The target was a bacterial helix-turn-helix transcriptional regulator, possibly represented here by a single domain.

Target sequence: MDFILRMLMGPWTTYILYNLKTHGPQRFGELRRRVSGISAKMLTERLRTLEGASLVRRHYEATIPPKVTYSLTQRGHELDGVLANLAEIGARWEAEDAAQRSQRTADLKAAD

The site comprised the target's N-terminal helix (D2 to M9), a loop (G10, P11, W12), the following helix (T14, Y15, Y18, K21), S36, G37, M42 and a later helix (D80 to E88). The starting design was a 64-residue minibinder with two helices.

Starting sequence: MSRRERREEVMRMFNENQERAWERFEELLREGGSEESEEEERELLLELLKNAVRQWEFMRKELQ

Here is the predicted structure of the unmutated complex.
């Protein structure tokens, strides 16, 4: 359990996963261009870690030239809904807290 | 600055912040074993998770 949470918190991880979810299988260069700002070293390290966690699949085709693509596994797709729900809840709570602060400020102004 | 350029700048800032917090978190893991370092470790863990979720929310909102 703690393993998956630590995996999601790694730098660039959610950006990489989002791109694989959205654009499907991609070669290293395509993915690096879409994950704007990532270094090649960082992308290599993140992909290795995600592959080790079975969130990303590395697919090798022995064509000429050889073709390597990265794609999101079924495990990787399962996280999409979880992250979306957490983000939605967090946004709602933040809006509620902000609205309460604004109402308190308006109440104080009206008392003047 | 274009909408695309603003989005990319925000994503870069999210991940640069995440890199800094991650480096500190990893340092604590290597040096850990005290109650104080475990508490700081937990605080950084929560910060890292919060930032990752905020990043996901941003991407979903801006990319639909």

All structures and binding effects below were computed, and only experiments could confirm them. Mutations refer to the binder, and each mutant was built from and compared with the incumbent, the best design up to that point.

## Mutant 1: W56R+E57P+L63M

W56 lay against target T14, Y18, K21, D80 and L83, E57 against target A87, and L63 against target Y18. Predicted affinity fell sharply, and no reliable pose emerged. Losing a broad aromatic contact and putting proline into the second helix could each have been responsible.

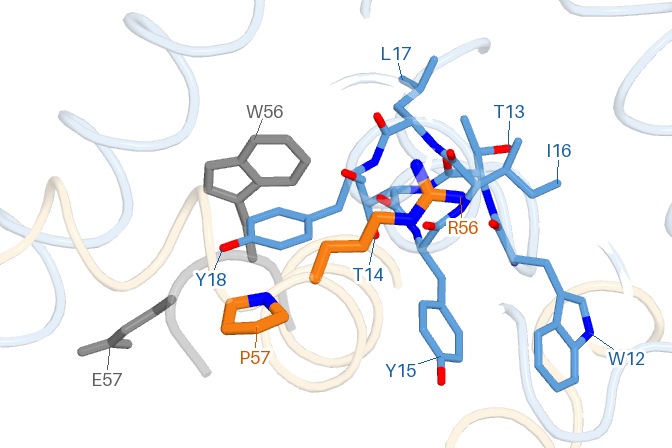
W56R and E57P overlaid on the incumbent's pose near target T14, Y15 and Y18, with old side chains gray, new ones orange and target residues blue. These views use one predicted model apiece and draw its polar contacts as dashes; only those that persist from model to model count as bonds in the text.

## Mutant 2: L29V+V53K

L29 grazed target R6, while V53 rested on target L86 and A87. The result was a large predicted loss, with the binder's placement uncertain. Lysine probably suited that nonpolar patch poorly, although L29V may have contributed.

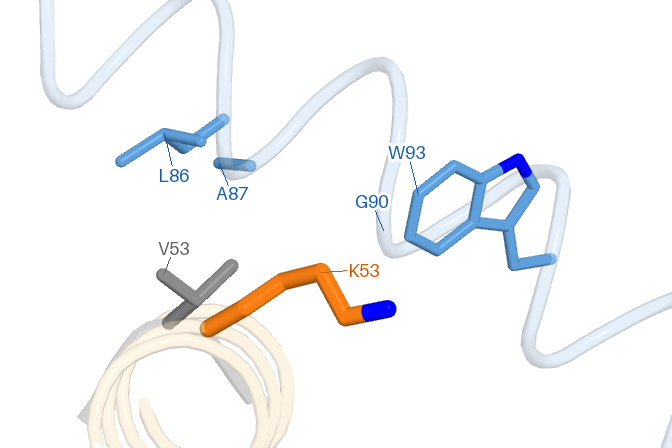
V53K beside target L86 and A87.

## Mutant 3: E38R+M59A

E38 had no stable contact. M59 lay along target T14, Y15 and Y18, with a backbone hydrogen bond to Y18. The mutant was predicted to bind worse and lacked a dependable pose. Alanine presumably covered less of the tyrosines than methionine had.

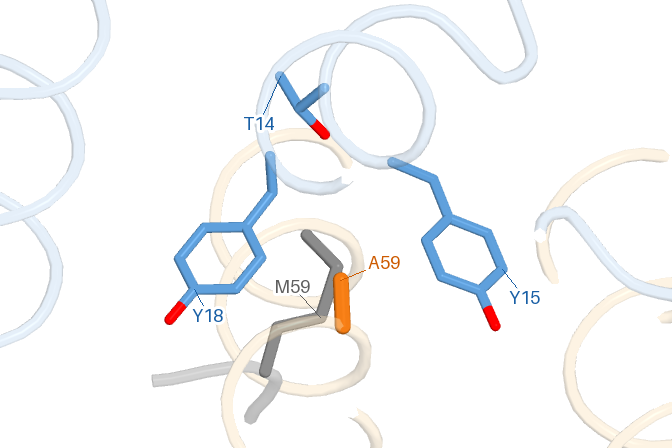
M59A with target T14, Y15 and Y18.

## Mutant 4: M11L+L29E+L49F

M11 touched target Y15, L29 brushed target R6, and L49 met target M9. This combination was far inferior by the score. Phenylalanine may have crowded M9, but without a trustworthy pose the cause remained open.

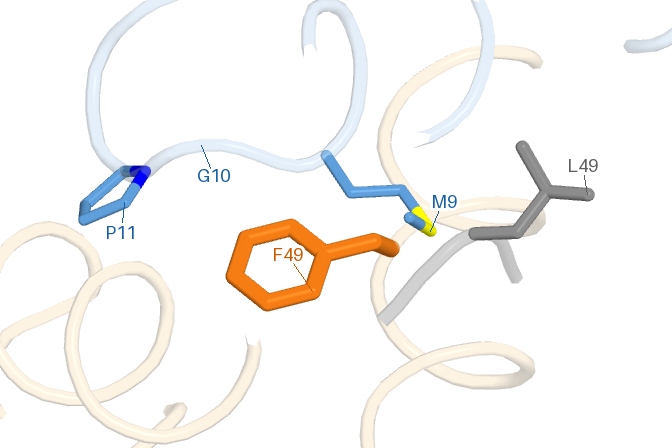
L49F overlaid on the incumbent's pose near target M9, G10 and P11.

## Mutant 5: L29I+A52K+M59R

L29 lightly touched target R6, as A52 did target L8 and T14, while M59 covered target T14, Y15 and Y18. Predicted affinity dropped steeply, and the complex could not be modelled with confidence. Long, charged side chains at 52 and 59 may have been hard to bury.

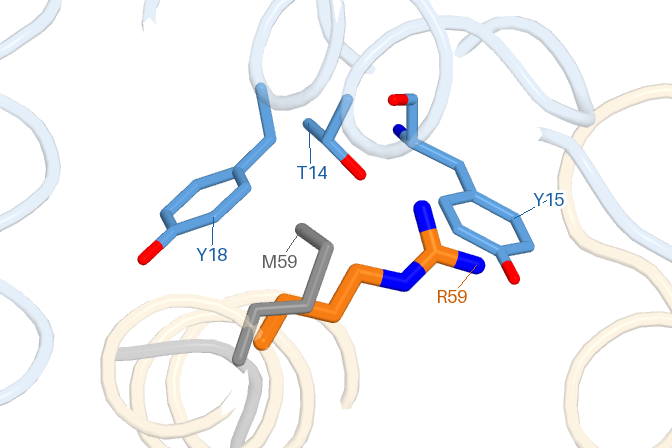
M59R overlaid on the incumbent's pose beside target T14, Y15 and Y18.

## Mutant 6: E19L+Q64A

E19 contacted target P11, W12 and M42 and hydrogen-bonded to W12, whereas Q64 only skimmed target Y18. The pair gave a predicted loss and no settled pose. Leucine's side chain cannot accept a hydrogen bond, making E19L the likelier cause.

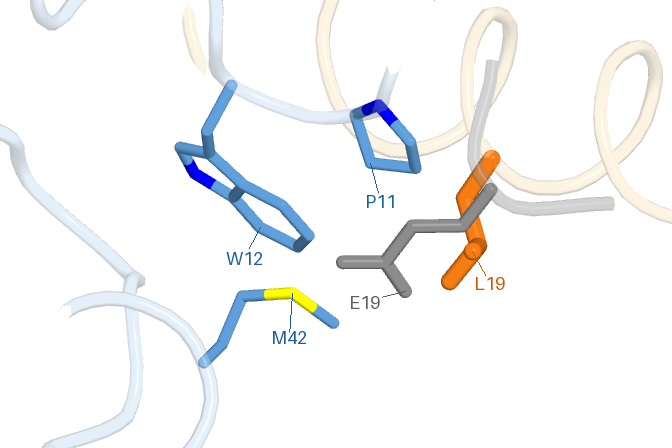
E19L with target P11, W12 and M42.

## Mutant 7: E57I+M59R

E57 rested against target A87, and M59 against target T14, Y15 and Y18. The mutant was predicted to bind far worse, in no well-defined position. It shared M59R with mutant 5, suggesting that arginine was a poor substitute for the uncharged methionine.

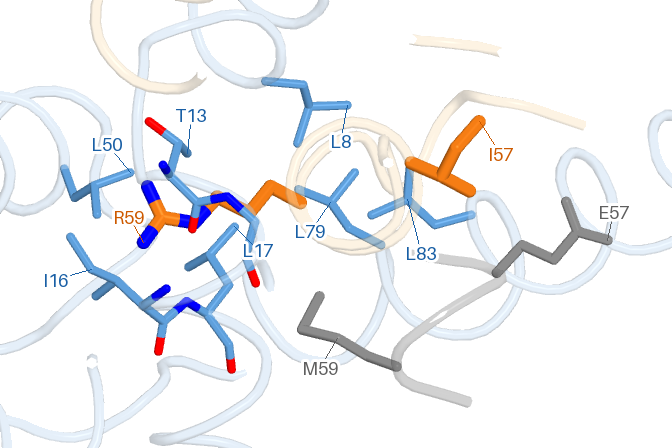
M59R and E57I overlaid on the incumbent's pose near target T14, L17 and L83.

## Mutant 8: S2T+Q18A+W56Y

S2 made no lasting contact. Q18 touched target P11 and hydrogen-bonded to the target M9 backbone, and W56 spanned target T14, Y18, K21, D80 and L83. A large predicted gain made this the incumbent, with all three mutations carried forward.

Y56 kept most of the tryptophan's contacts, reached target A84 and A87, and hydrogen-bonded to target K21 and D80. A18 still touched P11 but lost the hydrogen bond, and T2 stayed clear of the target. Binder E57 left A87 and now sat near the like-charged target E94. Tyrosine's ring and hydroxyl plausibly suited this partly greasy, partly charged patch, though W56Y was never tested alone.

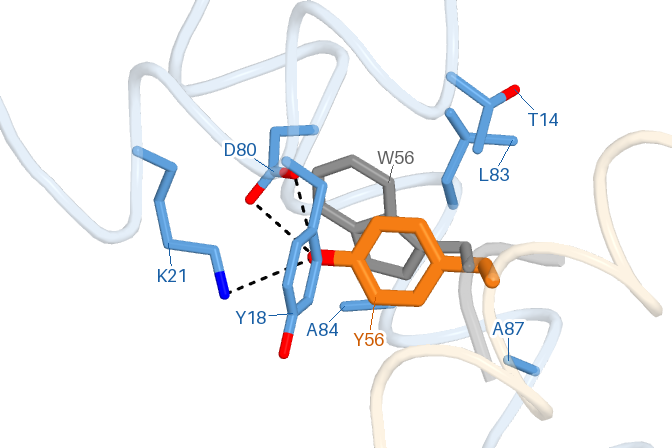
W56Y among target Y18, K21, D80 and L83.

## Mutant 9: E19G+L49V

E19 touched target P11 and hydrogen-bonded to target W12, and L49 leaned on target M9. Predicted affinity fell a long way. V49 still reached M9, but G19 had only faint contact with P11. The missing hydrogen bond and glycine's tendency to loosen helices were likely causes.

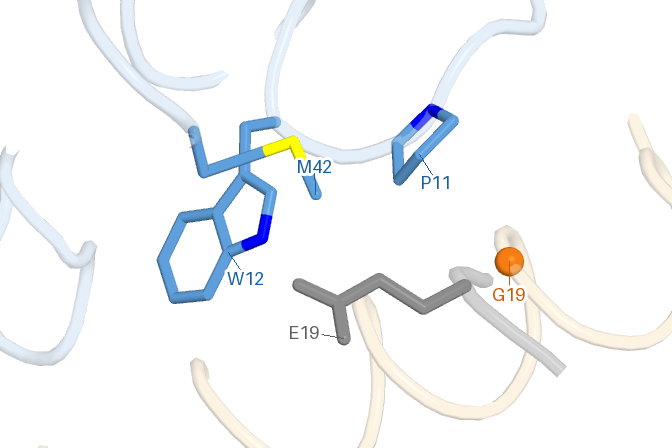
E19G near target P11, W12 and M42.

## Mutant 10: L45R+E57A

L45 contacted target M9, and E57 lay close to target E94. The mutant was far superior by the score and became the incumbent, carrying both mutations forward.

R45 kept the M9 contact and formed a salt bridge with target D2, despite approaching the positive target R6. A57 just brushed target A87, with the charge repulsion gone. Binder F25 gained contact with M9 and L49 with target L5, while V53 and Y56 drew away from A87, and Y56 from target T14. Better charge matching probably helped, but the two mutations' shares could not be separated.

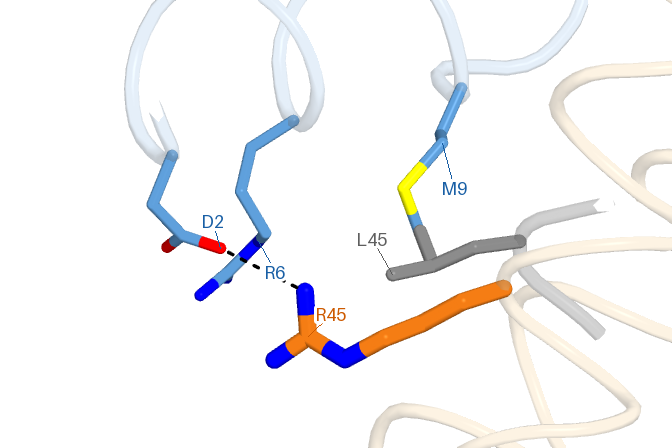
L45R with target D2, R6 and M9.

## Mutant 11: R12K+E19Q+L48I

R12 skimmed target W12, S36 and G37. E19 hydrogen-bonded to W12 and touched target P11 and M42, and L48 met target M9. Together the mutations produced a large predicted loss.

K12 had no lasting contact, and Q19 retained only P11. I48 touched target L8 and M9, while binder R45 lost M9. Glutamine's amide may have been a weaker partner for the tryptophan NH than the carboxylate, though L48I could also have mattered.

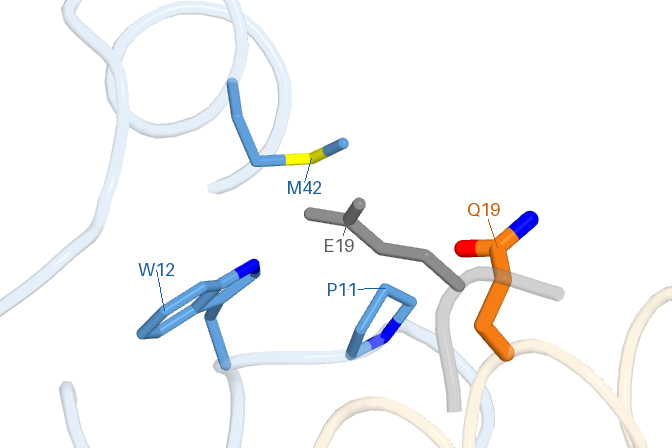
E19Q beside target P11, W12 and M42.

## Mutant 12: R12K+E47L

R12 made glancing contact with target W12, S36 and G37, and E47 had no steady partner. Predicted affinity was essentially unchanged, so the incumbent stayed. K12 brushed W12 and G37, and L47 remained off the interface. Both positions seemed tolerant, pointing to E19Q or L48I as the problem in mutant 11.

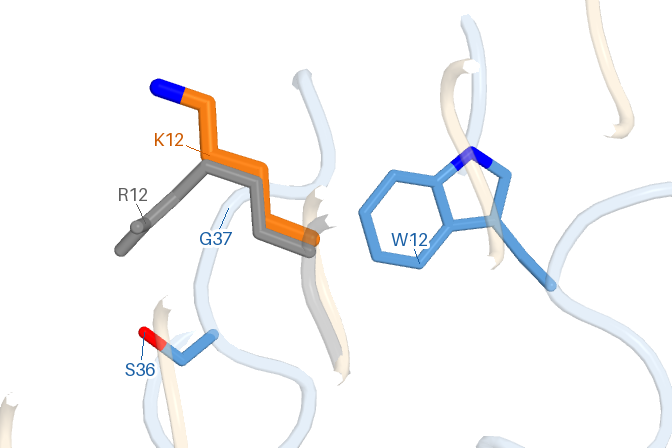
R12K near target W12, S36 and G37.

## Mutant 13: W22F+M59A

W22 covered target M9, G10 and P11, and M59 covered target T14, Y15 and Y18. The mutant was inferior by the score. F22 kept the same partners, but A59 lost T14 and the backbone hydrogen bond to Y18, and binder E19 no longer lay against target W12. Binder A52, Q55 and Y56 gained contacts around T14 and Y15, apparently too little to offset the smaller side chains.

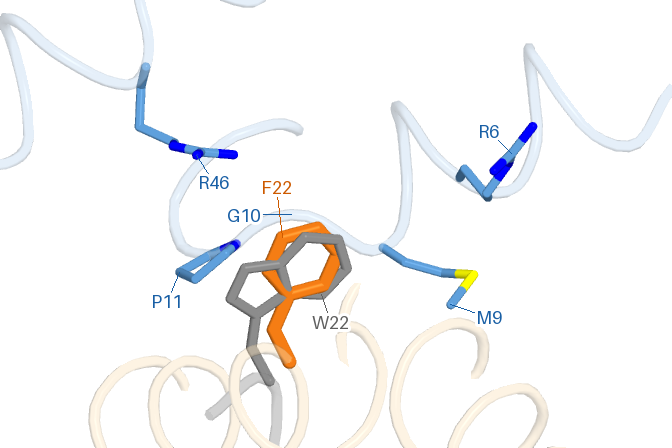
W22F with target M9, G10 and P11.

## Mutant 14: E8Y+A18I+L29F

E8 touched target S36, A18 touched target P11, and L29 grazed target R6. The trio was predicted to bind much worse. Y8 and I18 kept those partners and F29 engaged R6 more fully, while binder E19 lost its packing against target W12. The added bulk may have shifted the first helix, but the contacts did not explain so large a loss.

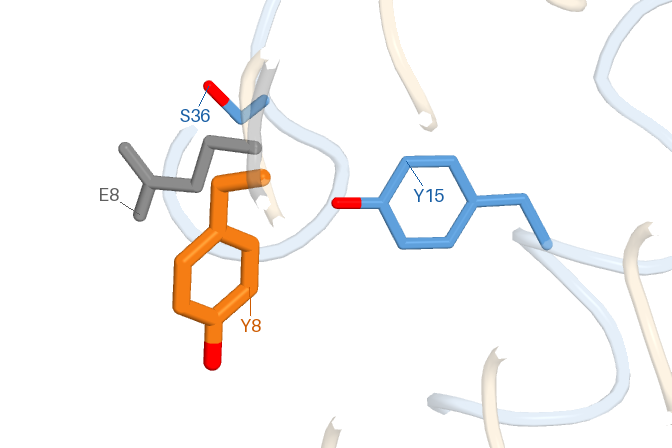
E8Y near target Y15 and S36.

## Mutant 15: Q55I+M59A

Q55 by now only brushed target T14 and Y15, while M59 lay against both and against target Y18. The outcome was a predicted loss. I55 settled against Y15, but A59 gave up T14 and the hydrogen bond to Y18, and binder E8 left target S36. Every mutant containing M59A was predicted to bind worse, suggesting that methionine's length mattered.

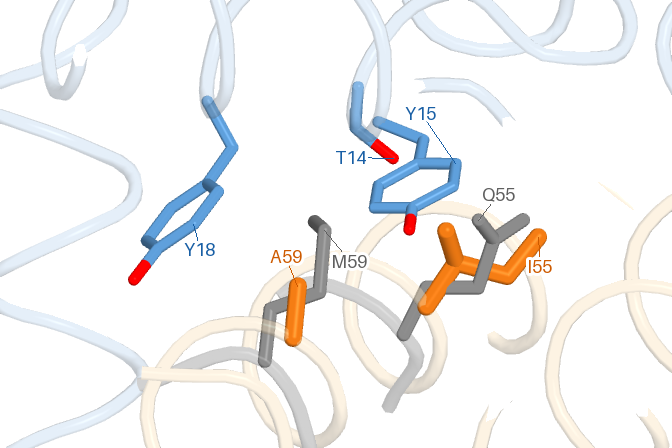
M59A and Q55I beside target T14, Y15 and Y18.

## Mutant 16: E19R+M59K

E19 hydrogen-bonded to target W12, and M59 rested on target T14, Y15 and Y18. Predicted affinity plunged, leaving no credible pose. Arginine probably could not replace a hydrogen-bond acceptor, and lysine would have put a charge against a largely aromatic surface.

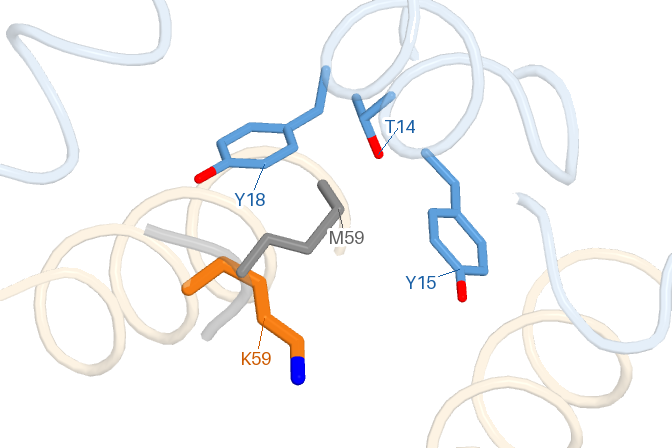
M59K overlaid on the incumbent's pose near target T14, Y15 and Y18.

## The final design

The best design was mutant 10, which carried S2T+Q18A+L45R+W56Y+E57A. It was predicted to bind far better than the start, with a confidently modelled interface.

Final sequence: MTRRERREEVMRMFNENAERAWERFEELLREGGSEESEEEERELRLELLKNAVRQYAFMRKELQ

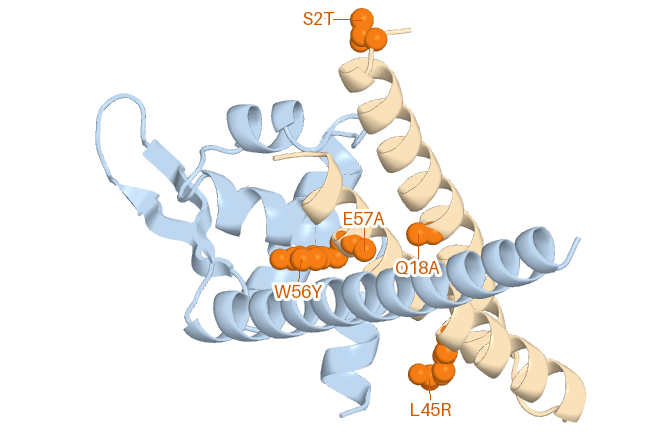
The whole final complex, with the target pale blue, the binder pale orange and side chains changed from the start as orange spheres.

## What the target wanted

Because mutations always came in groups, these preferences were inferences. On the binder's first helix, the predictions favored glutamate at 19, hydrogen-bonded to target W12, alongside N15, which bonded to that residue's backbone. Small A18 sat against target P11. Hydrophobic W22, F25, L48 and L49 gathered around target M9, while R45 touched M9 and paired with target D2.

On the second helix, the predictions favored nonpolar V53 against target L86, tyrosine at 56 bridging target Y18, D80 and L83, and neutral alanine at 57 instead of an acid near target E94. Long, uncharged M59 covered target T14, Y15 and Y18.

The predictions disfavored mutants that replaced E19, shortened M59, put positive charge at 52, 53, 56 or 59, introduced proline or glycine into a helix, or enlarged 8, 18 and 29 together. Positions 12 and 47 tolerated the substitutions tried.